# Designing a minibinder against a DUF6036 protein

A protein surface that mixes nonpolar side chains, charged groups and an exposed strand edge poses a chemical problem: a binder must cover the oily parts while offering partners to the polar groups it takes away from water. Such a site occurs on the target here, a DUF6036 domain-containing protein from a candidate division KSB1 bacterium.

Target sequence: MLKRYLALFRALNAARVKYLVIGGLAAIAYGIPRSTKDADIAVLPSEKTYTKLLKVFKALRLGTAYLTDPEKMMKSKITIFDDYIRVDVLSEAPGLDFQRCWENRNVLKIDGVRINFVSLDDLIHLKRAAGRQGDLADAEILKKIRDGAV

Starting minibinder, 74 residues: MKIRIHYDVETKKASKKILDYIEKRIEKHTKADNVYIYITRIGDFYEAKVEDDDGNVLLYILLPWEDPDDDDNF

The two are predicted to dock like this:
Amino acid sequence: MLKRYLALFRALNAARVKYLVIGGLAAIAYGIPRSTKDADIAVLPSEKTYTKLLKVFKALRLGTAYLTDPEKMMKSKITIFDDYIRVDVLSEAPGLDFQRCWENRNVLKIDGVRINFVSLDDLIHLKRAAGRQGDLADAEILKKIRDGAV
Amino acid sequence: MKIRIHYDVETKKASKKILDYIEKRIEKHTKADNVYIYITRIGDFYEAKVEDDDGNVLLYILLPWEDPDDDDNF
Repeated sequence: MLKRYLALFRALNAARVKYLVIGGLAAIAYGIPRSTKDADIAVLPSEKTYTKLLKVFKALRLGTAYLTDPEKMMKSKITIFDDYIRVDVLSEAPGLDFQRCWENRNVLKIDGVRINFVSLDDLIHLKRAAGRQGDLADAEILKKIRDGAV
Repeated sequence: MKIRIHYDVETKKASKKILDYIEKRIEKHTKADNVYIYITRIGDFYEAKVEDDDGNVLLYILLPWEDPDDDDNF
């Protein structure tokens, strides 16, 4: 699952983009047994961040990256790049405090690639704040994983 | 919870498969009561702009002209 995104994360790291993996991919990394087709990454919205991000996506040959620009991305909460990989770029999410999540981030090394995940505690908080039935179910499973009950 | 989804005329001309994909992305990312979808074709791609009642852009969805599930996208 995570292996299809390793090139993305390697390129984001090389460009020094501050990103946090959230949502389903983060849940899988902490042990939820399911699959996802999306990588959800949170960023602080800025022209500088979006310029770096689009340069990374273009270098990875995501054709959808040519359809937008940093100014357009700044006007939206979320931009979805649905290409040979699917990347959801989020500037906002319920319960997300980017700076605090960044300070508490969990950096996991997977097949030699460092990946910035929100902490397990922050992921649980994000899932509860999102509040959909599936998110709440994920939050319960993640809590049991954190507490060692599973 | 049910989001009321409003399409413009051009949006309704998109294939059912594209519209179903867009609706799933909306449901994943917003709890707005009403959303308004505007689809524009740009070369070999679609841009779907999703707005709330106040005209705020909730999300942009950038996807290939054909079904995004097509394994031959490269």

All structures and outcomes below come from computational prediction, and none has been checked by experiment.

In the starting model, the binder's fourth strand pairs with the backbone of target I78, I80 and D82. Its first helix faces target D38, D40 and D88, and its third strand meets the target helix bearing T64 and L67. Each candidate is made from the running best, initially the starting design. Target residues are always labelled as such, and all others belong to the binder.

## The paired strand and its neighbors

Q: L58 makes a backbone hydrogen bond with target I78, and L62 nestles among target T64, L67, T68, T79 and F81. What does L58I/L62R do?

A: Predicted affinity decreases sharply, and the pair is dropped. The binder cannot be placed reliably, so its new contacts are unknown. A charge in a largely nonpolar pocket is a plausible cause, though the mutations are not tested separately.

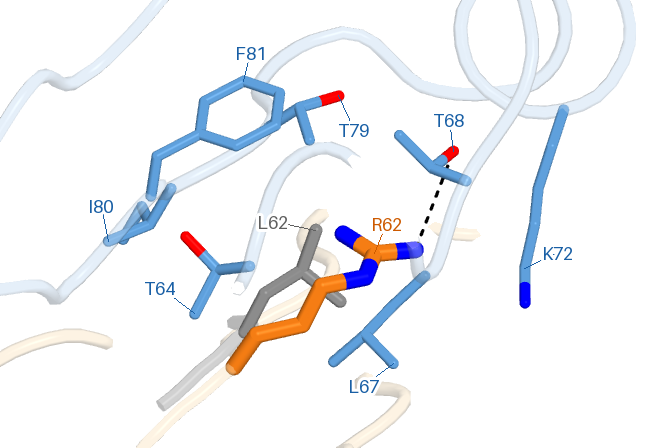
L62R is shown near target T64, L67, T68 and F81, with the old side chain gray, the new one orange and target residues blue. Only one of the repeated predictions is pictured each time, with dashes for its possible hydrogen bonds; a bond that most other predictions lack is treated as absent in the text.

Q: E47 forms a salt bridge with target K72, while L59 rests against target I78. How does E47W/L59Y fare?

A: It is a far poorer predicted binder and is set aside. No dependable pose emerges. Tryptophan cannot keep the salt bridge, and either large ring might crowd the interface.

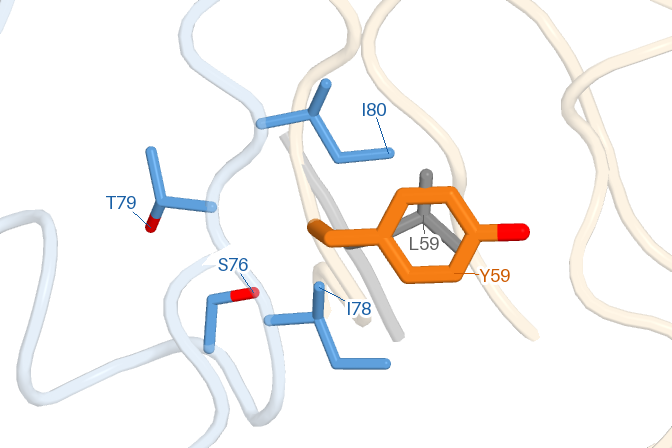
L59Y is laid onto the earlier design's pose beside target S76, I78, T79 and I80.

Q: Starting from the same contacts with target K72 and I78, what happens with E47W/L59M?

A: Computed binding again goes down steeply, leaving the starting design in place. This pose is also uncertain. The shared E47W is the natural suspect, since both a ring and a flexible chain at position 59 fare badly with it, but losing L59 could matter too.

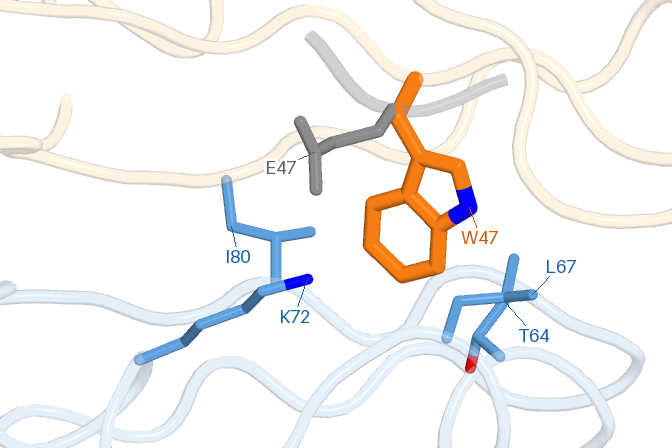
E47W is shown with target T64, L67, K72 and I80.

Q: Y60 lies against target K72 and S76, and its backbone pairs with target I78 and I80. What follows from Y60I?

A: Predicted affinity is about the same, and Y60 stays. Isoleucine keeps the backbone bonds and touches target S76 and T79, while V57 gains a backbone bond to target K77. The main chain may matter more here than the ring.

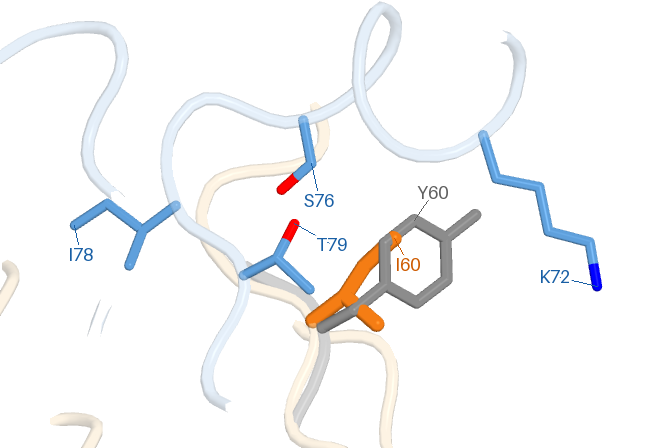
Y60I appears beside target K72, S76, I78 and T79.

Q: L62 occupies the pocket lined by target T64, L67, T68, T79 and F81. What is the effect of its isomer, in L62I?

A: The mutation is predicted to impair binding and is not kept. Strand pairing survives, but contact with target T79 disappears. Isoleucine branches closer to the backbone than leucine, so it probably fits the pocket less well despite its equal size.

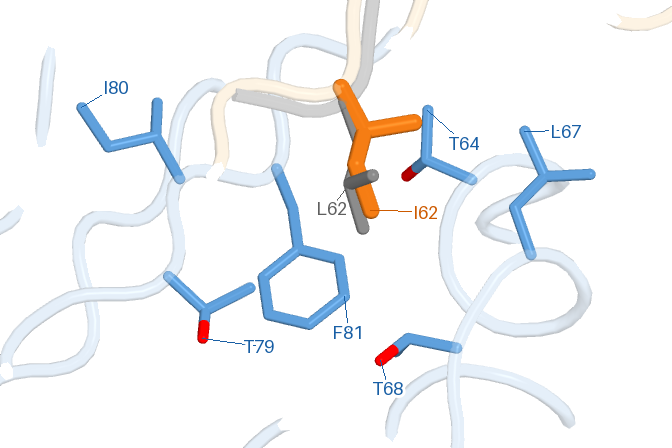
L62I is drawn among target T64, L67, T68, T79 and F81.

## The first helix and the pocket across the strand

Q: E27 has a backbone hydrogen bond with target R132, and E47 pairs with target K72. What does E27Q/E47K do?

A: The calculation disfavors it, so both glutamates remain. Q27 only grazes target R132, and K47 puts a positive charge near target K72. Turning attraction into repulsion is a likely cost, although either mutation could contribute.

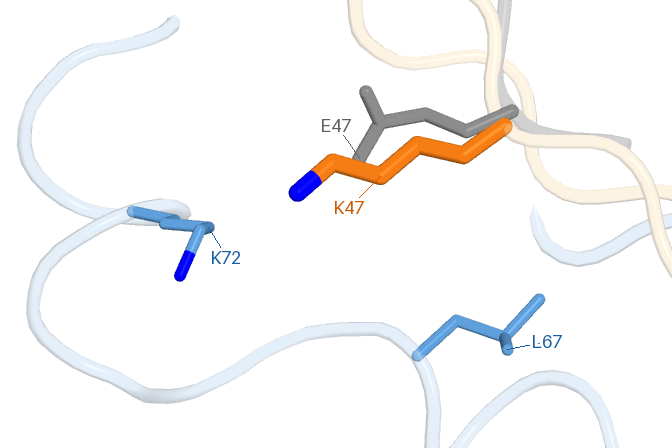
E47K is shown with target L67 and K72.

Q: H29 touches target I78 and hydrogen-bonds to target D88, while L62 sits in the pocket around target L67 and T79. How does H29Y/L62Y compare?

A: Predicted affinity increases greatly, and this candidate becomes the running best. Y29 hydrogen-bonds to target D40 and D88 and lies against target I78, I80 and L90. Y62 preserves strand pairing and adds a hydrogen bond to target T68, while R25 loses its salt bridge to target D38. Tyrosine seems suited to both places, where nonpolar surface borders polar groups, but the gain belongs to the pair.

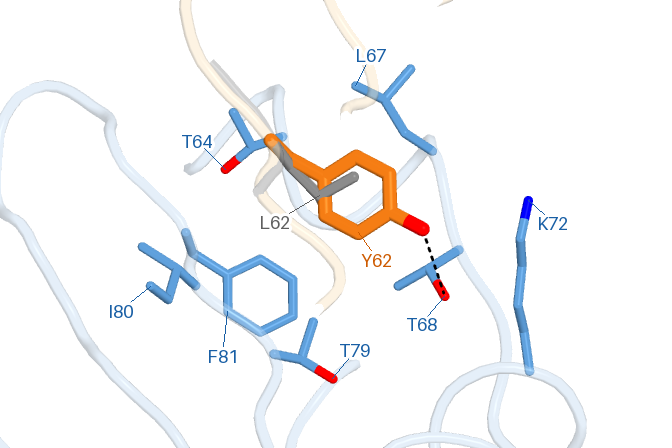
L62Y is drawn among target T64, L67, T68, T79 and F81.

Q: R25 now leans on target I80, with its charge close to target R86. What comes of R25L?

A: Computed binding goes up, and L25 is carried forward. Leucine retains the contact with target I80. Since the arginine has already lost its salt bridge, replacing it probably relieves repulsion at little cost, even though K28 now comes near target R86.

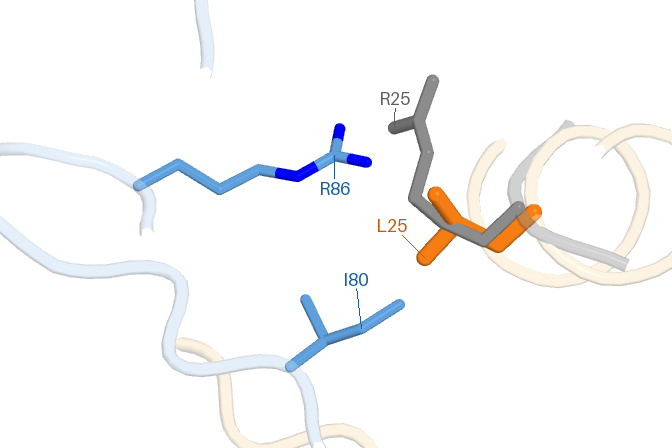
R25L appears beside target I80 and R86.

Q: In the running best, Y62 contacts target T64, L67, T68, T79 and F81 and hydrogen-bonds to target T68. What does Y62I do?

A: It gives a far poorer predicted binder, so tyrosine stays. Isoleucine keeps the backbone bonds but loses the hydrogen bond to target T68 and again misses target T79. I42 also parts from target L67. This single mutation suggests that the pocket needs a side chain with more reach.

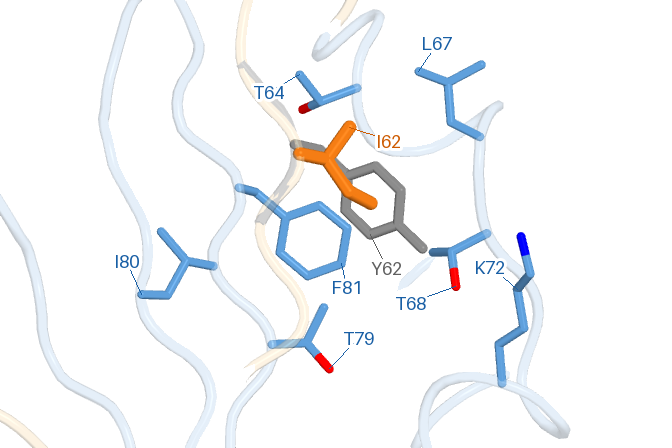
Y62I is shown among target T64, L67, T68, T79 and F81.

Q: Y29 covers target I78, I80 and L90 and hydrogen-bonds to target D40 and D88. How does Y29E fare?

A: Predicted affinity decreases, and the mutation is discarded. Glutamate gives up the ring's contacts and brings negative charge to target D40 and D88, while K28 loses its salt bridges to those residues. Repulsion probably unsettles the local network.

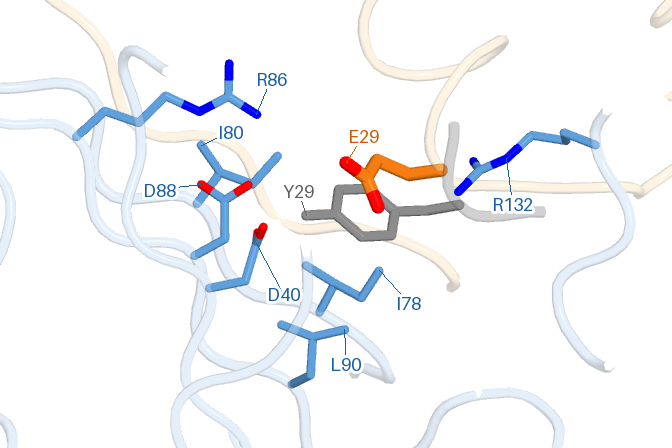
Y29E is drawn with target D40, I78, I80, D88 and L90.

## The sheet face and the tail

Q: F45 rests on target G63, T64 and L67, and Y60 on target K72 and S76. What happens with F45Y/Y60H?

A: Computed binding is essentially level, and neither mutation is adopted. Y45 covers the same residues, while H60 keeps its neighbors and hydrogen-bonds to target S76. Each new ring appears to do much the same job as the old.

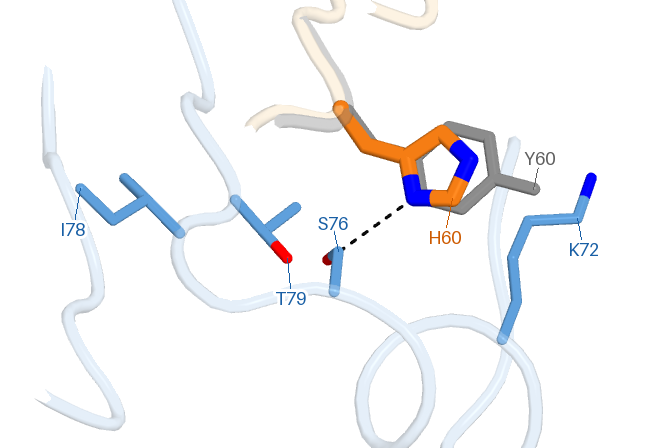
Y60H appears beside target K72, S76, I78 and T79.

Q: Y62 spans its pocket from target T64 to target T79, with a hydrogen bond to target T68. What is the effect of Y62Q?

A: The calculation strongly disfavors it, and Y62 is retained. Glutamine maintains strand pairing and touches target T64 and L67, but loses target T68, T79 and F81. A flexible polar chain apparently cannot replace the ring's broad surface.

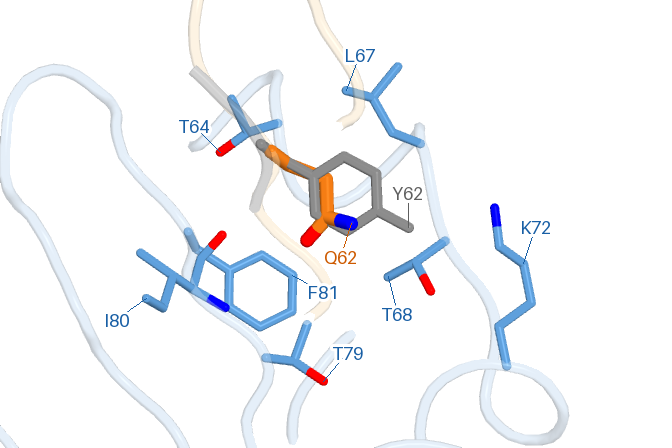
Y62Q is shown among target T64, L67, T68, T79 and F81.

Q: D67 and N73 lie in the binder's tail, without lasting contact with the target. What does D67N/N73I do?

A: Predicted affinity hardly moves, and the running best stands. Neither new residue engages the target steadily, which probably explains the indifference to their charge and polarity.

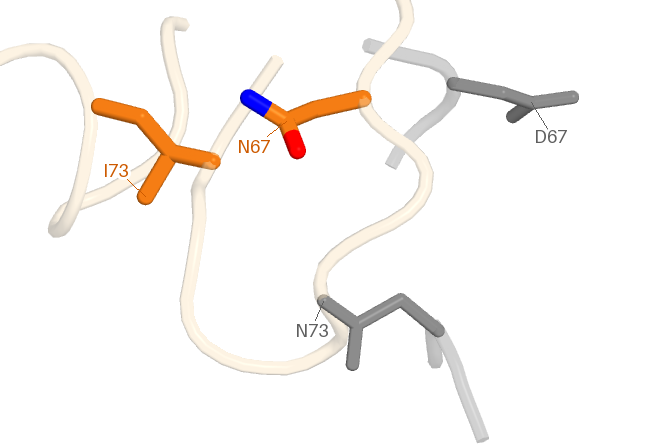
D67N/N73I is shown with the old binder laid onto the new pose and no target residue close enough to draw.

## The acidic patch and the flanking strands

Q: L25 touches target I80, and K28 forms salt bridges with target D38, D40 and D88. How does L25W/K28E compare?

A: The pair is predicted to impair binding and is left behind. E28 still touches target R132 but has none of those salt bridges. W25 reaches target D40, I78, D88 and L90, while Y29 loses its hydrogen bonds there. Charge reversal and competition for Y29's space may both contribute, and a new salt bridge from K17 to target D82 does not make up the loss.

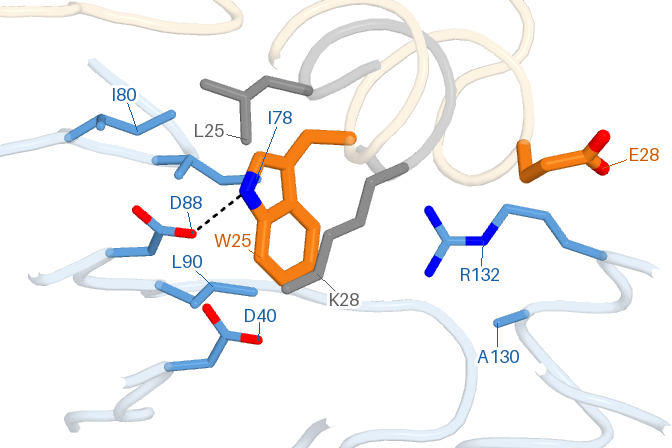
L25W/K28E is shown near target D40, I78, D88, L90 and R132, with the old binder laid onto the new pose.

Q: L58 lies against target K77 and pairs through its backbone with target I78. What follows from L58V?

A: There is no clear change in computed binding, so leucine remains. Valine loses the contact with target K77 but keeps the backbone bond, suggesting that the side chain contributes little.

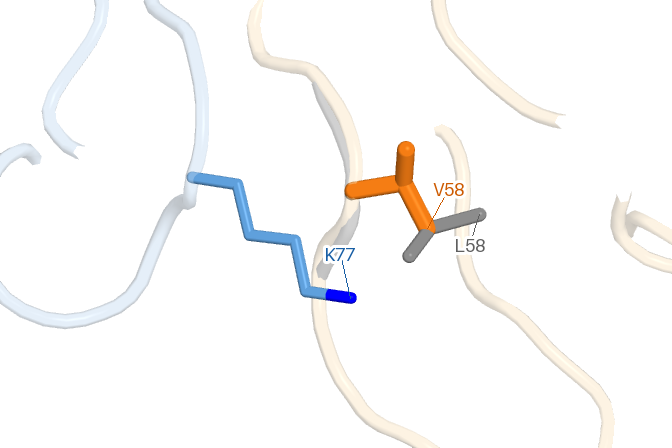
L58V appears beside target K77.

Q: F45 covers target G63, T64 and L67. What comes of F45W?

A: It is an equivalent predicted binder and is not taken forward. Tryptophan keeps those contacts and extends to target D83. There seems to be room for a larger ring, but little to gain from it.

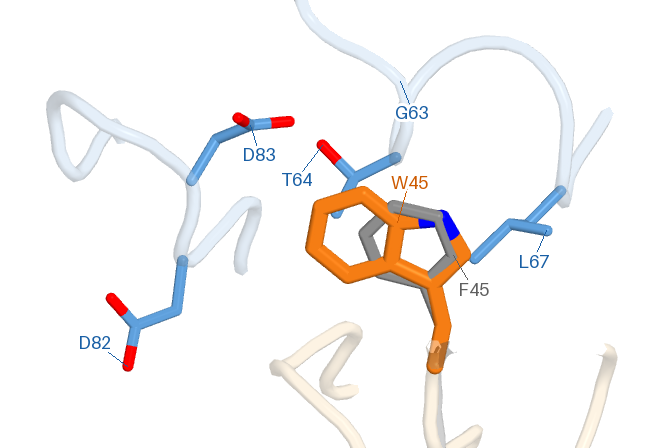
F45W is drawn with target G63, T64, L67, D82 and D83.

Q: Y36, on the second strand, has no persistent target contact, while F45 lies over target G63, T64 and L67. How does Y36T/F45Y fare?

A: The pair is predicted to improve binding and joins the running best. T36 makes no steady contact, Y45 touches the same residues as before, and L59 loses contact with target I78. These contacts do not explain the gain. F45Y is neutral alongside Y60H, but neither Y36T nor F45Y is tested alone.

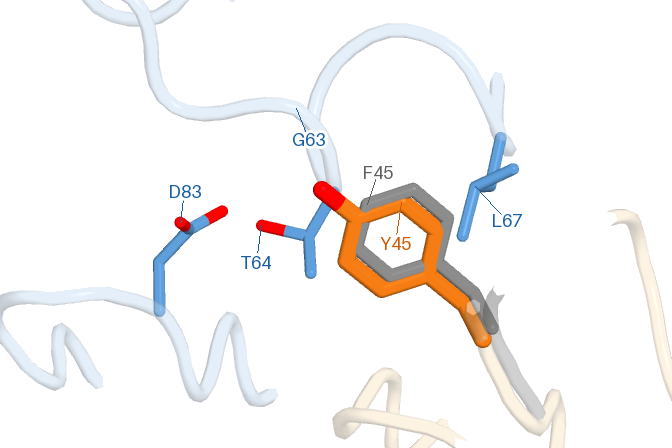
F45Y is shown with target G63, T64, L67 and D83.

Q: T30, in the loop after the first helix, now has no stable target contact, and I61 on the paired strand touches target I80. What does T30Q/I61W do?

A: Computed binding goes down sharply, and the candidate is dropped. Q30 reaches target K77 and W61 hydrogen-bonds to target D82, but Y21 loses its hold on target D82 and K28 loses its salt bridge to target D38. The bulky tryptophan may displace the helix, though Q30 could share the blame.

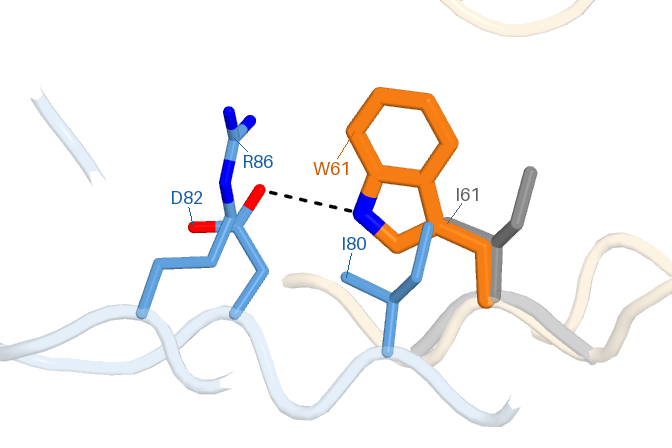
I61W appears beside target I80, D82 and R86.

## The whole interface

The best design overall carries R25L/H29Y/Y36T/F45Y/L62Y. It is a far better predicted binder than the starting design, and its interface is modelled with confidence.

Final sequence: MKIRIHYDVETKKASKKILDYIEKLIEKYTKADNVTIYITRIGDYYEAKVEDDDGNVLLYIYLPWEDPDDDDNF

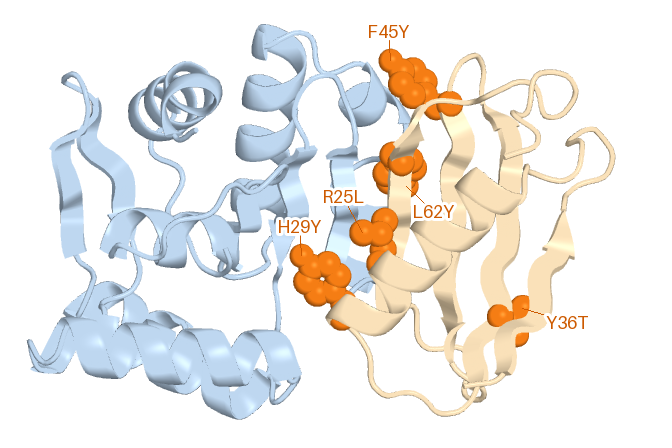
The final complex is shown with the target pale blue, the binder pale orange and the side chains that differ from the start as orange spheres.

The predictions favor a binder strand whose backbone at positions 58, 60 and 62 pairs with target I78, I80 and D82, with a tyrosine anchor on either side of the pairing. Y62 fills the pocket formed by target T64, L67, T68 and T79. Its hydrogen bond to target T68 is absent from the final model, so fit may count for more than that bond. Y29 covers target I78, I80 and L90 while offering its hydroxyl to target D40 and D88.

Around these anchors, the calculation favors leucine over arginine at position 25, near target R86. It also appears to prefer complementary charges, with K28 facing the target's aspartates and E47 facing target K72, although that evidence comes from paired mutations. Position 45 accepts several aromatic rings, and positions 58 and 60 and the tail tolerate some variation.

The predictions argue against isoleucine or glutamine at position 62 and an acid at position 29. Less directly, they warn against arginine at 62, charge reversals at 28 and 47, and tryptophan at 25, 47 or 61, where added bulk may cost existing interactions.